# Nanobody variants against the molybdopterin synthase sulfur carrier subunit

The target is the molybdopterin synthase sulfur carrier subunit.

Target sequence: MKILLFGIAKDIAGAPVIQVDAPVAKVAALKEHLYQQYPRLRELKSCMIAVNKVYATDDAALQPDDEIAVIPPVSGG

Starting nanobody: QLQLVESGGGLVQAGGSMRLSCAASWNIWWDDVGWHRQAPGKQRELVAKIDVVVIDYADSVKGRFTISRDNTKNTVYLQMNSLKVEDTAVYYCAAEDTLRGGVYWGQGTQVTVSS

The predicted pose of the binder on its target:
């Protein structure tokens, strides 16, 4: 599945989009996979996951064709 | 067909204010959306851009212009205050879909600042 990254999350991963091939069933599992691949993401305690352009909780289920984004804290606005 | 439609332009006196709107036919929350302008005889330049977390402005408009977004209306705004004659240009909205890679442009709206 493709993961969109914004702000500092994009900088940590080194790309605006990354590919996750691991079978992750929930947002919580996706988060742990990302933290293992990119340890610096774990430092972003307020990072949110969005699924299909809606913020999602850790318990949210993931489908193979979901659009997923990692959204760090907004730095202003 | 995907479209961006600008509105809100017109004639305004120097020192005045104006708000431009860019309405998209799709949900633009994750798109990189920007306002550009082109004055007669000059190259098109970026004025302001917004994505989910980042807002950036050209130095010439910092403190005077504010970009914002209303995702419930799929609309991006440019609030322009303390307008100068030098701000006279055609203003264009552009959206870049980071995931799919397309760039879309509006037709532009004229802003004329009179002294």
């Amino acid at each position: 599945m493709k993961i969109l990254l914004f702000g500092i999350a994009k900088d940590i991963a080194g790309a605006p989009v990354i590919q996750v091939d691991a079978p992750v069933a929930k947002v919580a599992a996706l988060k742990e996979h990302l933290y293992q691949q990119y340890p610096r993401l774990r430092e972003l305690k307020s990072c949110m996951i969005a699924v299909n352009k809606v913020y999602a909780t850790d318990d949210a289920a993931l489908q193979p064709d979901d659009e997923i984004a990692v959204i760090p804290p907004v730095s202003g606005g | 067909q995907l479209q961006l439609v600008e509105s809100g332009g017109g004639l305004v006196q120097a020192g005045g204010s104006m708000r431009l709107s860019c309405a998209a036919s799709w949900n633009i929350w994750w798109d990189d959306v920007g306002w550009h302008r082109q004055a007669p005889g000059k190259q098109r330049e970026l004025v302001a851009k917004i994505d989910v977390v980042v807002i950036d402005y050209a130095d010439s408009v910092k403190g005077r212009f504010t970009i914002s977004r209303d995702n419930t209306k799929n609309t991006v705004y440019l609030q322009m205050n303390s307008l100068k004659v030098e701000d006279t240009a055609v203003y264009y909205c552009a959206a870049e879909d980071t995931l799919r890679g397309g760039v879309y442009w509006g037709q532009g709206t004229q802003v004329t600042v009179s002294s």

Every structure and outcome here is a computed prediction, untested by experiment.

## Contacts across the binding loops

Asp51, in the binder's CDR2 loop (numbering is sequential along each chain), rests against the target's Phe6. Which way does Asp51 to Asn shift affinity? Upward, and by a large predicted margin. Asn51 touches the same ring and is nearly the same shape, so the likely benefit is the removal of a negative charge, which is costly to shield from water beside a nonpolar surface. This variant becomes the parent, the design on which further mutations are made.

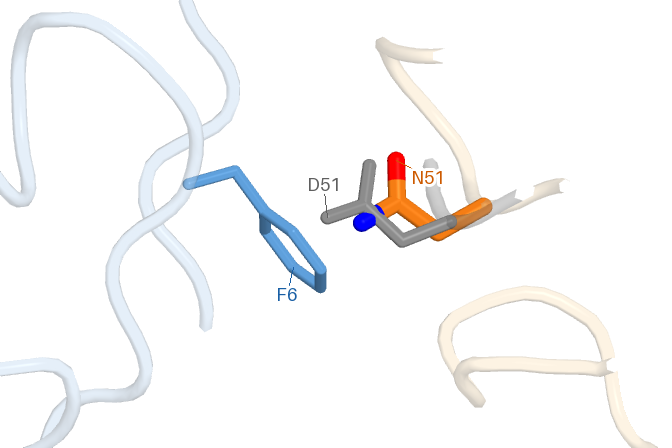
Asp51 to Asn beside target Phe6, with the old side chain in gray, the new one in orange and the target in blue. Dashes in these pictures mark polar contacts in a single prediction; the text counts only contacts that most of the models share.

In CDR1, the binder's Trp29 lies across the target's Ala50, Lys53, Tyr55 and Ile71. Is binding gained or reduced with Trp29 to Asn? Predicted binding is greatly reduced, and the parent stays. The variant has no reliable placement on the target, probably because a small amide cannot cover the broad, largely nonpolar patch under the indole ring.

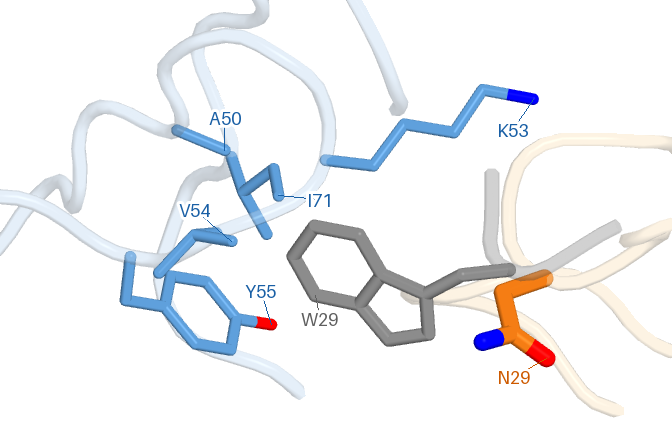
Trp29 to Asn, with target Ala50, Lys53, Val54, Tyr55 and Ile71.

Leu99, in the binder's CDR3, nestles among the target's Lys2, Leu4, Val17 and Glu67. Would you expect Leu99 to His to destabilise the complex? Yes, the modelled complex is severely destabilised, so leucine remains. No dependable binding geometry emerges, but a polar imidazole is plausibly a poor match for the hydrocarbon lining this site.

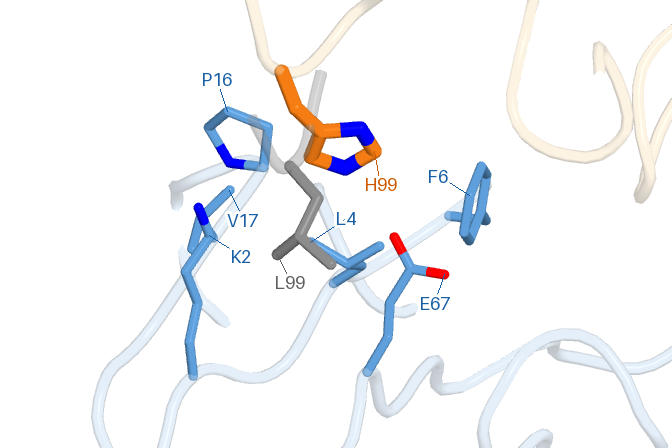
Leu99 to His among target Lys2, Leu4, Val17 and Glu67.

The binder's Trp30, in CDR1, reaches widely, touching the target's Leu4, Phe6, Ala50, Asn52, Lys53 and Glu67 through Ala69. Does the Trp30 to Leu variant bind more tightly than the parent? Yes, it is predicted to, and it becomes the new parent. Leu30 touches only Phe6, Lys53 and Ala69, and the binder's Leu99 loses contact with target Leu4. These losses do not explain the gain, though the smaller side chain may fit with less strain.

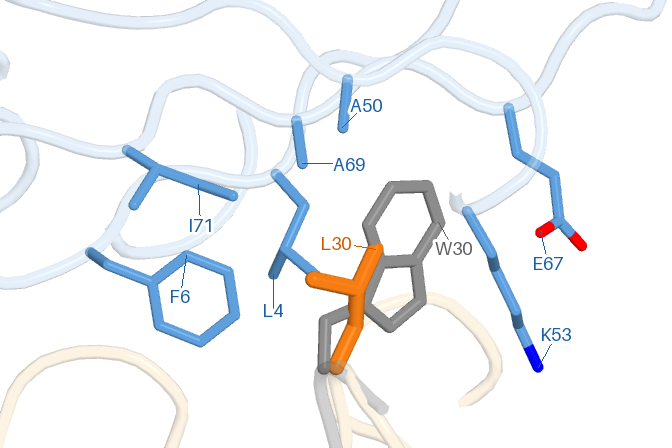
Trp30 to Leu, with target Leu4, Phe6, Ala50, Lys53, Glu67 and Ala69.

In CDR2, the binder's Val52 sits against the target's Phe6 and Ile71. What verdict describes the effect of Val52 to Gln on binding? Decline, and the predicted decline is steep, so valine stays. The variant cannot be positioned with confidence. Glutamine is longer and more polar, and presumably suits this hydrophobic spot poorly.

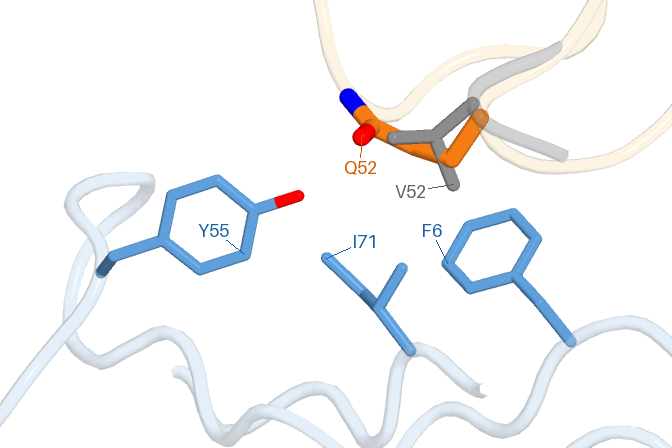
Val52 to Gln, laid onto the earlier design's pose, with target Phe6, Tyr55 and Ile71.

## CDR3 and the surface around target Glu67

The binder's Arg100 forms a salt bridge with the target's Glu67, but also lies near the positively charged target Lys53. Would Arg100 to Gly disrupt binding? Yes, computed binding weakens, and the parent stands. Gly100 makes no lasting contact, although the binder's Leu99 regains target Leu4. Losing the salt bridge may contribute, as may the extra flexibility glycine gives the loop.

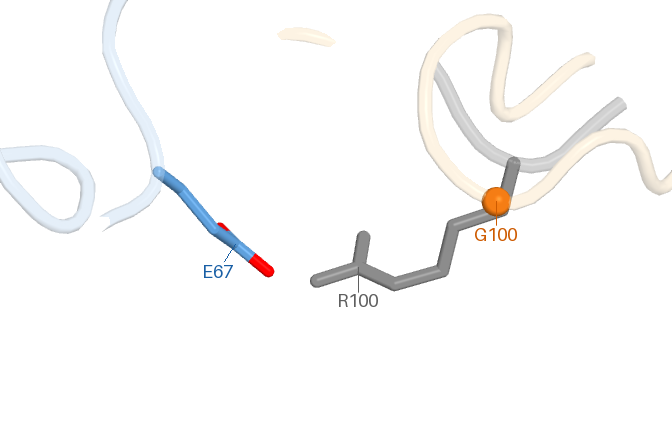
Arg100 to Gly beside target Glu67.

Next to that arginine, the binder's Leu99 touches the target's Lys2, Val17 and Glu67. In which direction do Leu99 to Phe and Arg100 to Asn together move affinity? Upward: predicted affinity rises, and both mutations are carried forward. Phe99 makes a backbone hydrogen bond to Lys2 and leans on Lys2, Leu4 and Glu67, while Asn100 only grazes Glu67. The salt bridge is apparently dispensable. Better packing or relief of repulsion from target Lys53 could be responsible, but this variant alone cannot separate the mutations.

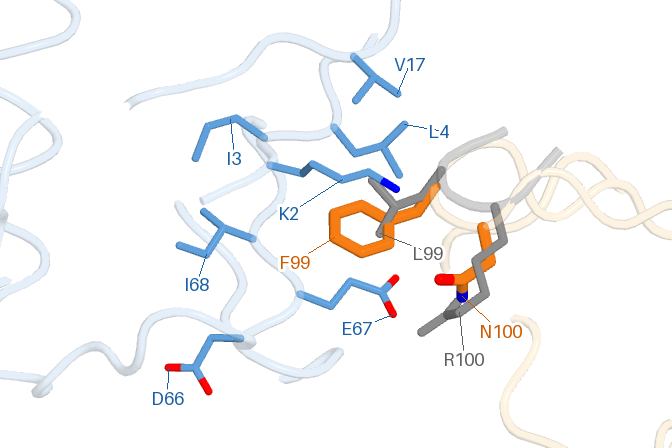
Leu99 to Phe and Arg100 to Asn, with target Lys2, Leu4, Val17 and Glu67.

With the binder's Phe99 now against the target's Lys2, Leu4 and Glu67, is binding gained or reduced by Phe99 to Gln? It is sharply reduced in the prediction, so phenylalanine stays. Gln99 keeps the backbone hydrogen bond and still meets Leu4 and Glu67, but no longer lies against Lys2. Elsewhere, binder Trp29 loses target Val54, and binder Thr98 loses Leu4. The backbone bond seems insufficient without a hydrophobic side chain.

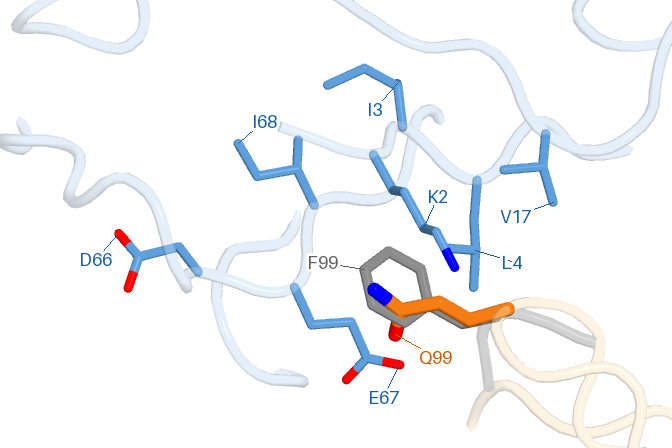
Phe99 to Gln near target Lys2, Leu4 and Glu67.

## CDR1 and CDR2 around target Phe6 and Lys53

The binder's Trp29 spans the target's Ala50, Lys53, Val54, Tyr55 and Ile71 in this parent. Would you expect Trp29 to Tyr to destabilise the complex? Yes, predicted stability falls, and tryptophan is retained. Tyr29 forms a hydrogen bond to Tyr55 but gives up the packing across the patch. Together with the asparagine variant, this suggests that the site favors the full breadth of an indole.

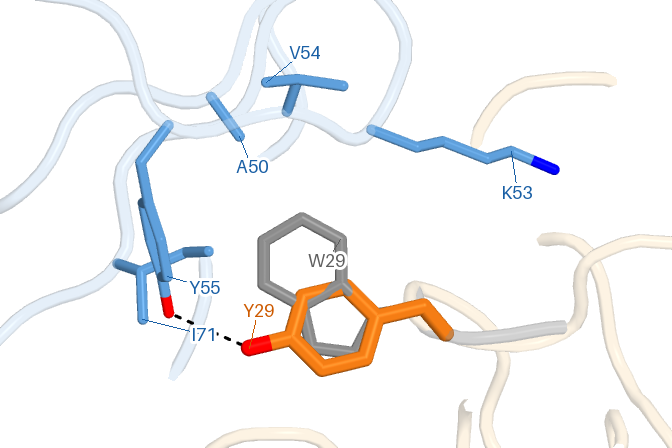
Trp29 to Tyr, with target Ala50, Lys53, Val54, Tyr55 and Ile71.

The binder's Val52 and Val53 both touch the target's Phe6, with the first also reaching Ile71 and the second Pro72 and Val74. Does a variant combining Val52 to His and Val53 to Gln bind more tightly than the parent? No, it is predicted to bind far less tightly and is set aside. Its position on the target is uncertain. Larger polar groups probably spoil a compact hydrophobic contact, though neither mutation can be blamed individually.

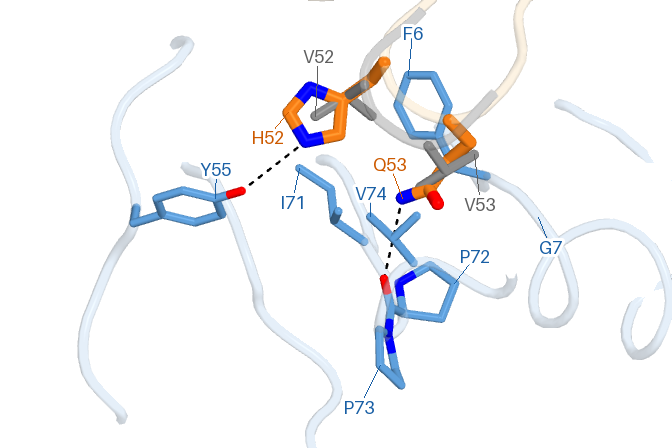
Val52 to His and Val53 to Gln, with target Phe6, Ile71, Pro72 and Val74.

The binder's Asn51 also borders the target's Phe6. What does Asn51 to Val mean for binding? Decline, a large one in the model, so asparagine is kept. There is no trustworthy structure to explain why. Since aspartate and valine both fare much worse, the position may need a neutral polar group, or may not accommodate valine's branching close to the backbone.

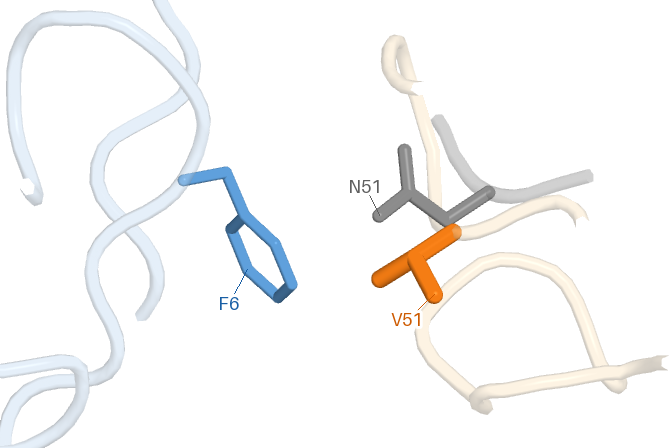
Asn51 to Val beside target Phe6.

In CDR1, the binder's Asn27 lies against the target's Lys53 and makes a backbone hydrogen bond to it. Would Asn27 to Ser disrupt binding? Yes, predicted binding suffers badly, and the parent is unchanged. Ser27 preserves the hydrogen bond but loses the packing, which suggests that serine is too short to rest along the lysine.

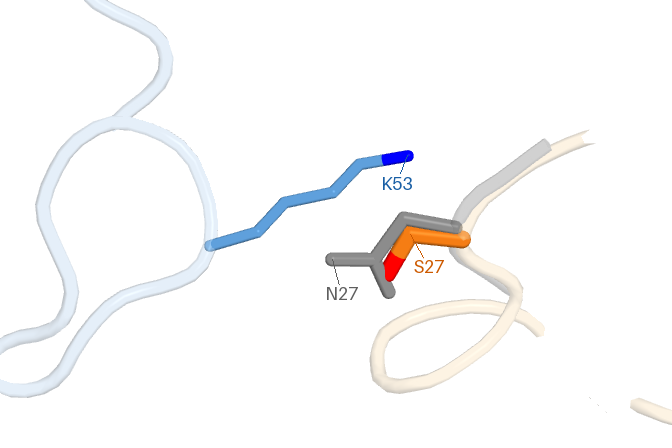
Asn27 to Ser beside target Lys53.

The binder's Leu30 now touches the target's Phe6 and Lys53. Which way does Leu30 to Asp shift affinity? Downward: computed affinity drops steeply, so leucine remains. No convincing bound arrangement is found. Although aspartate could in principle pair with the lysine, the cost of burying a charge beside Phe6 probably outweighs any attraction.

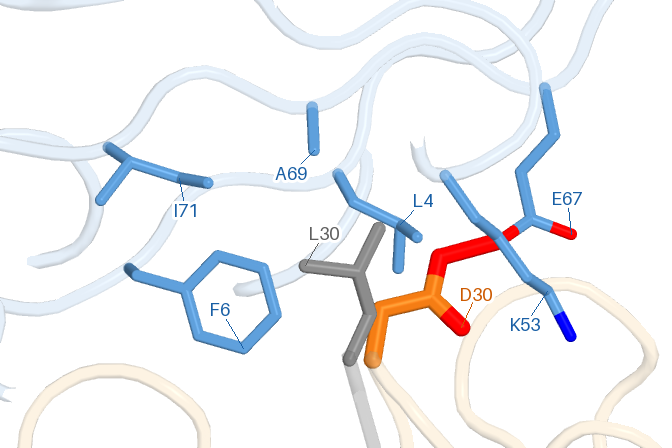
Leu30 to Asp, with target Leu4, Phe6, Lys53 and Glu67.

At the same contact with the target's Phe6 and Lys53, is binding gained or reduced with binder Leu30 to Phe? Reduced, according to the prediction, and leucine again stays. Phe30 keeps those neighbours and adds target Leu4, Ala50, Glu67 and Ala69. Like tryptophan, it touches more of the target yet fares worse than leucine, perhaps because a bulky ring crowds the interface.

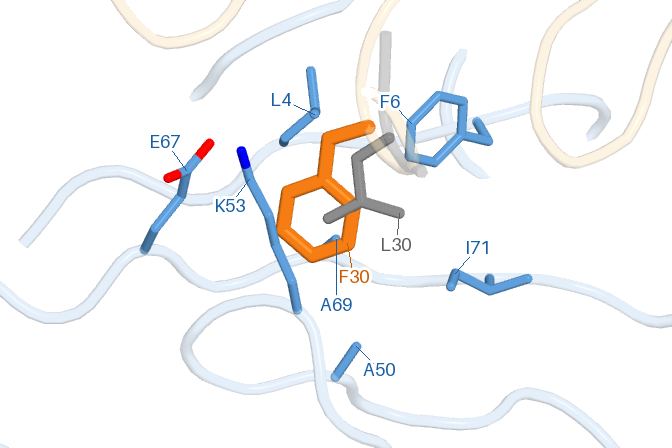
Leu30 to Phe, with target Leu4, Phe6, Ala50, Lys53, Glu67 and Ala69.

## CDR3 and the target's first strand

The binder's Phe99 meets the target's Lys2, Leu4 and Glu67, with a backbone hydrogen bond to Lys2. Would you expect Phe99 to Asn to destabilise the complex? Yes, the predicted loss of stability is large, and the mutation is dropped. Asn99 keeps the backbone bond, touches Leu4 and adds hydrogen bonds to Lys2 and Glu67. Meanwhile, binder Asn51 loses target Phe6, and binder Thr98 loses target Pro16. The new bonds must compete with water and seemingly cannot replace hydrophobic packing.

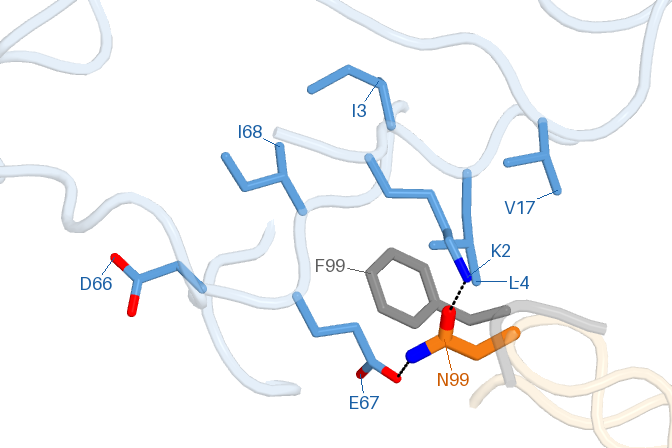
Phe99 to Asn near target Lys2, Leu4 and Glu67.

Starting again from binder Phe99 against the target's Lys2, Leu4 and Glu67, does the Phe99 to Leu variant bind more tightly than the parent? No, it is expected to bind about as tightly, and the parent is kept. Leu99 preserves those contacts and the backbone bond, and also reaches target Val17. Because the two side chains perform alike here, the earlier gain from the paired CDR3 mutations probably comes mainly from Arg100 to Asn.

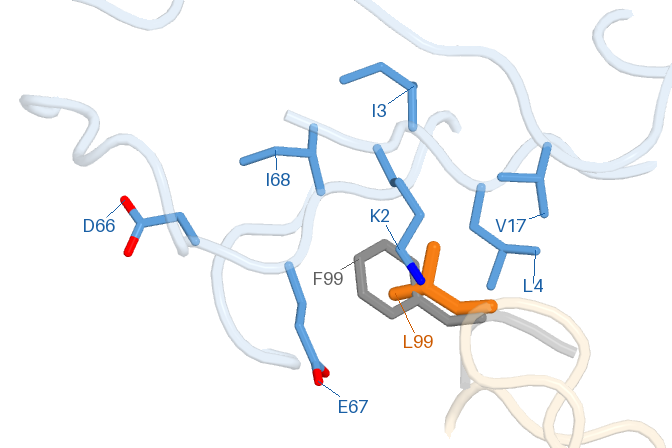
Phe99 to Leu, with target Lys2, Leu4, Val17 and Glu67.

## The whole interface

The best design overall carries Trp30 to Leu, Asp51 to Asn, Leu99 to Phe and Arg100 to Asn. It is predicted to bind far better than the starting nanobody, with moderate confidence in the modelled interface.

Its sequence: QLQLVESGGGLVQAGGSMRLSCAASWNIWLDDVGWHRQAPGKQRELVAKINVVVIDYADSVKGRFTISRDNTKNTVYLQMNSLKVEDTAVYYCAAEDTFNGGVYWGQGTQVTVSS

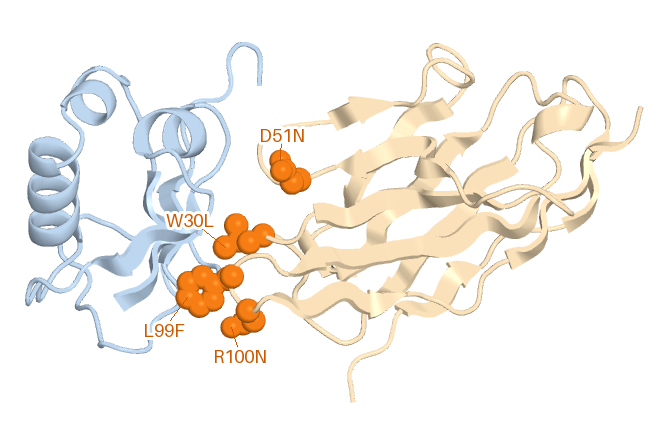
The whole final complex, with the target in pale blue, the binder in pale orange and the side chains that differ from the start as orange spheres.

The predictions favor a binder that covers this target's nonpolar surface with side chains of suitable size. In CDR1, that means a broad Trp29 over the patch around target Tyr55 and Ile71, a medium-sized Leu30 beside target Phe6, and Asn27 along target Lys53. In CDR2, compact valines at 52 and 53 and a neutral Asn51 gather around that same Phe6. In CDR3, phenylalanine and leucine serve about equally at 99, against target Lys2 and Leu4, while asparagine appears preferable to arginine or glycine at 100.

The predictions disfavor negative charge at binder positions 30 and 51, polar replacements at 52 and 99, smaller side chains at 27 and 29, aromatic bulk at 30 and valine at 51. On this surface, they favor well-fitted hydrophobic packing over extra contacts or hydrogen bonds gained at its expense.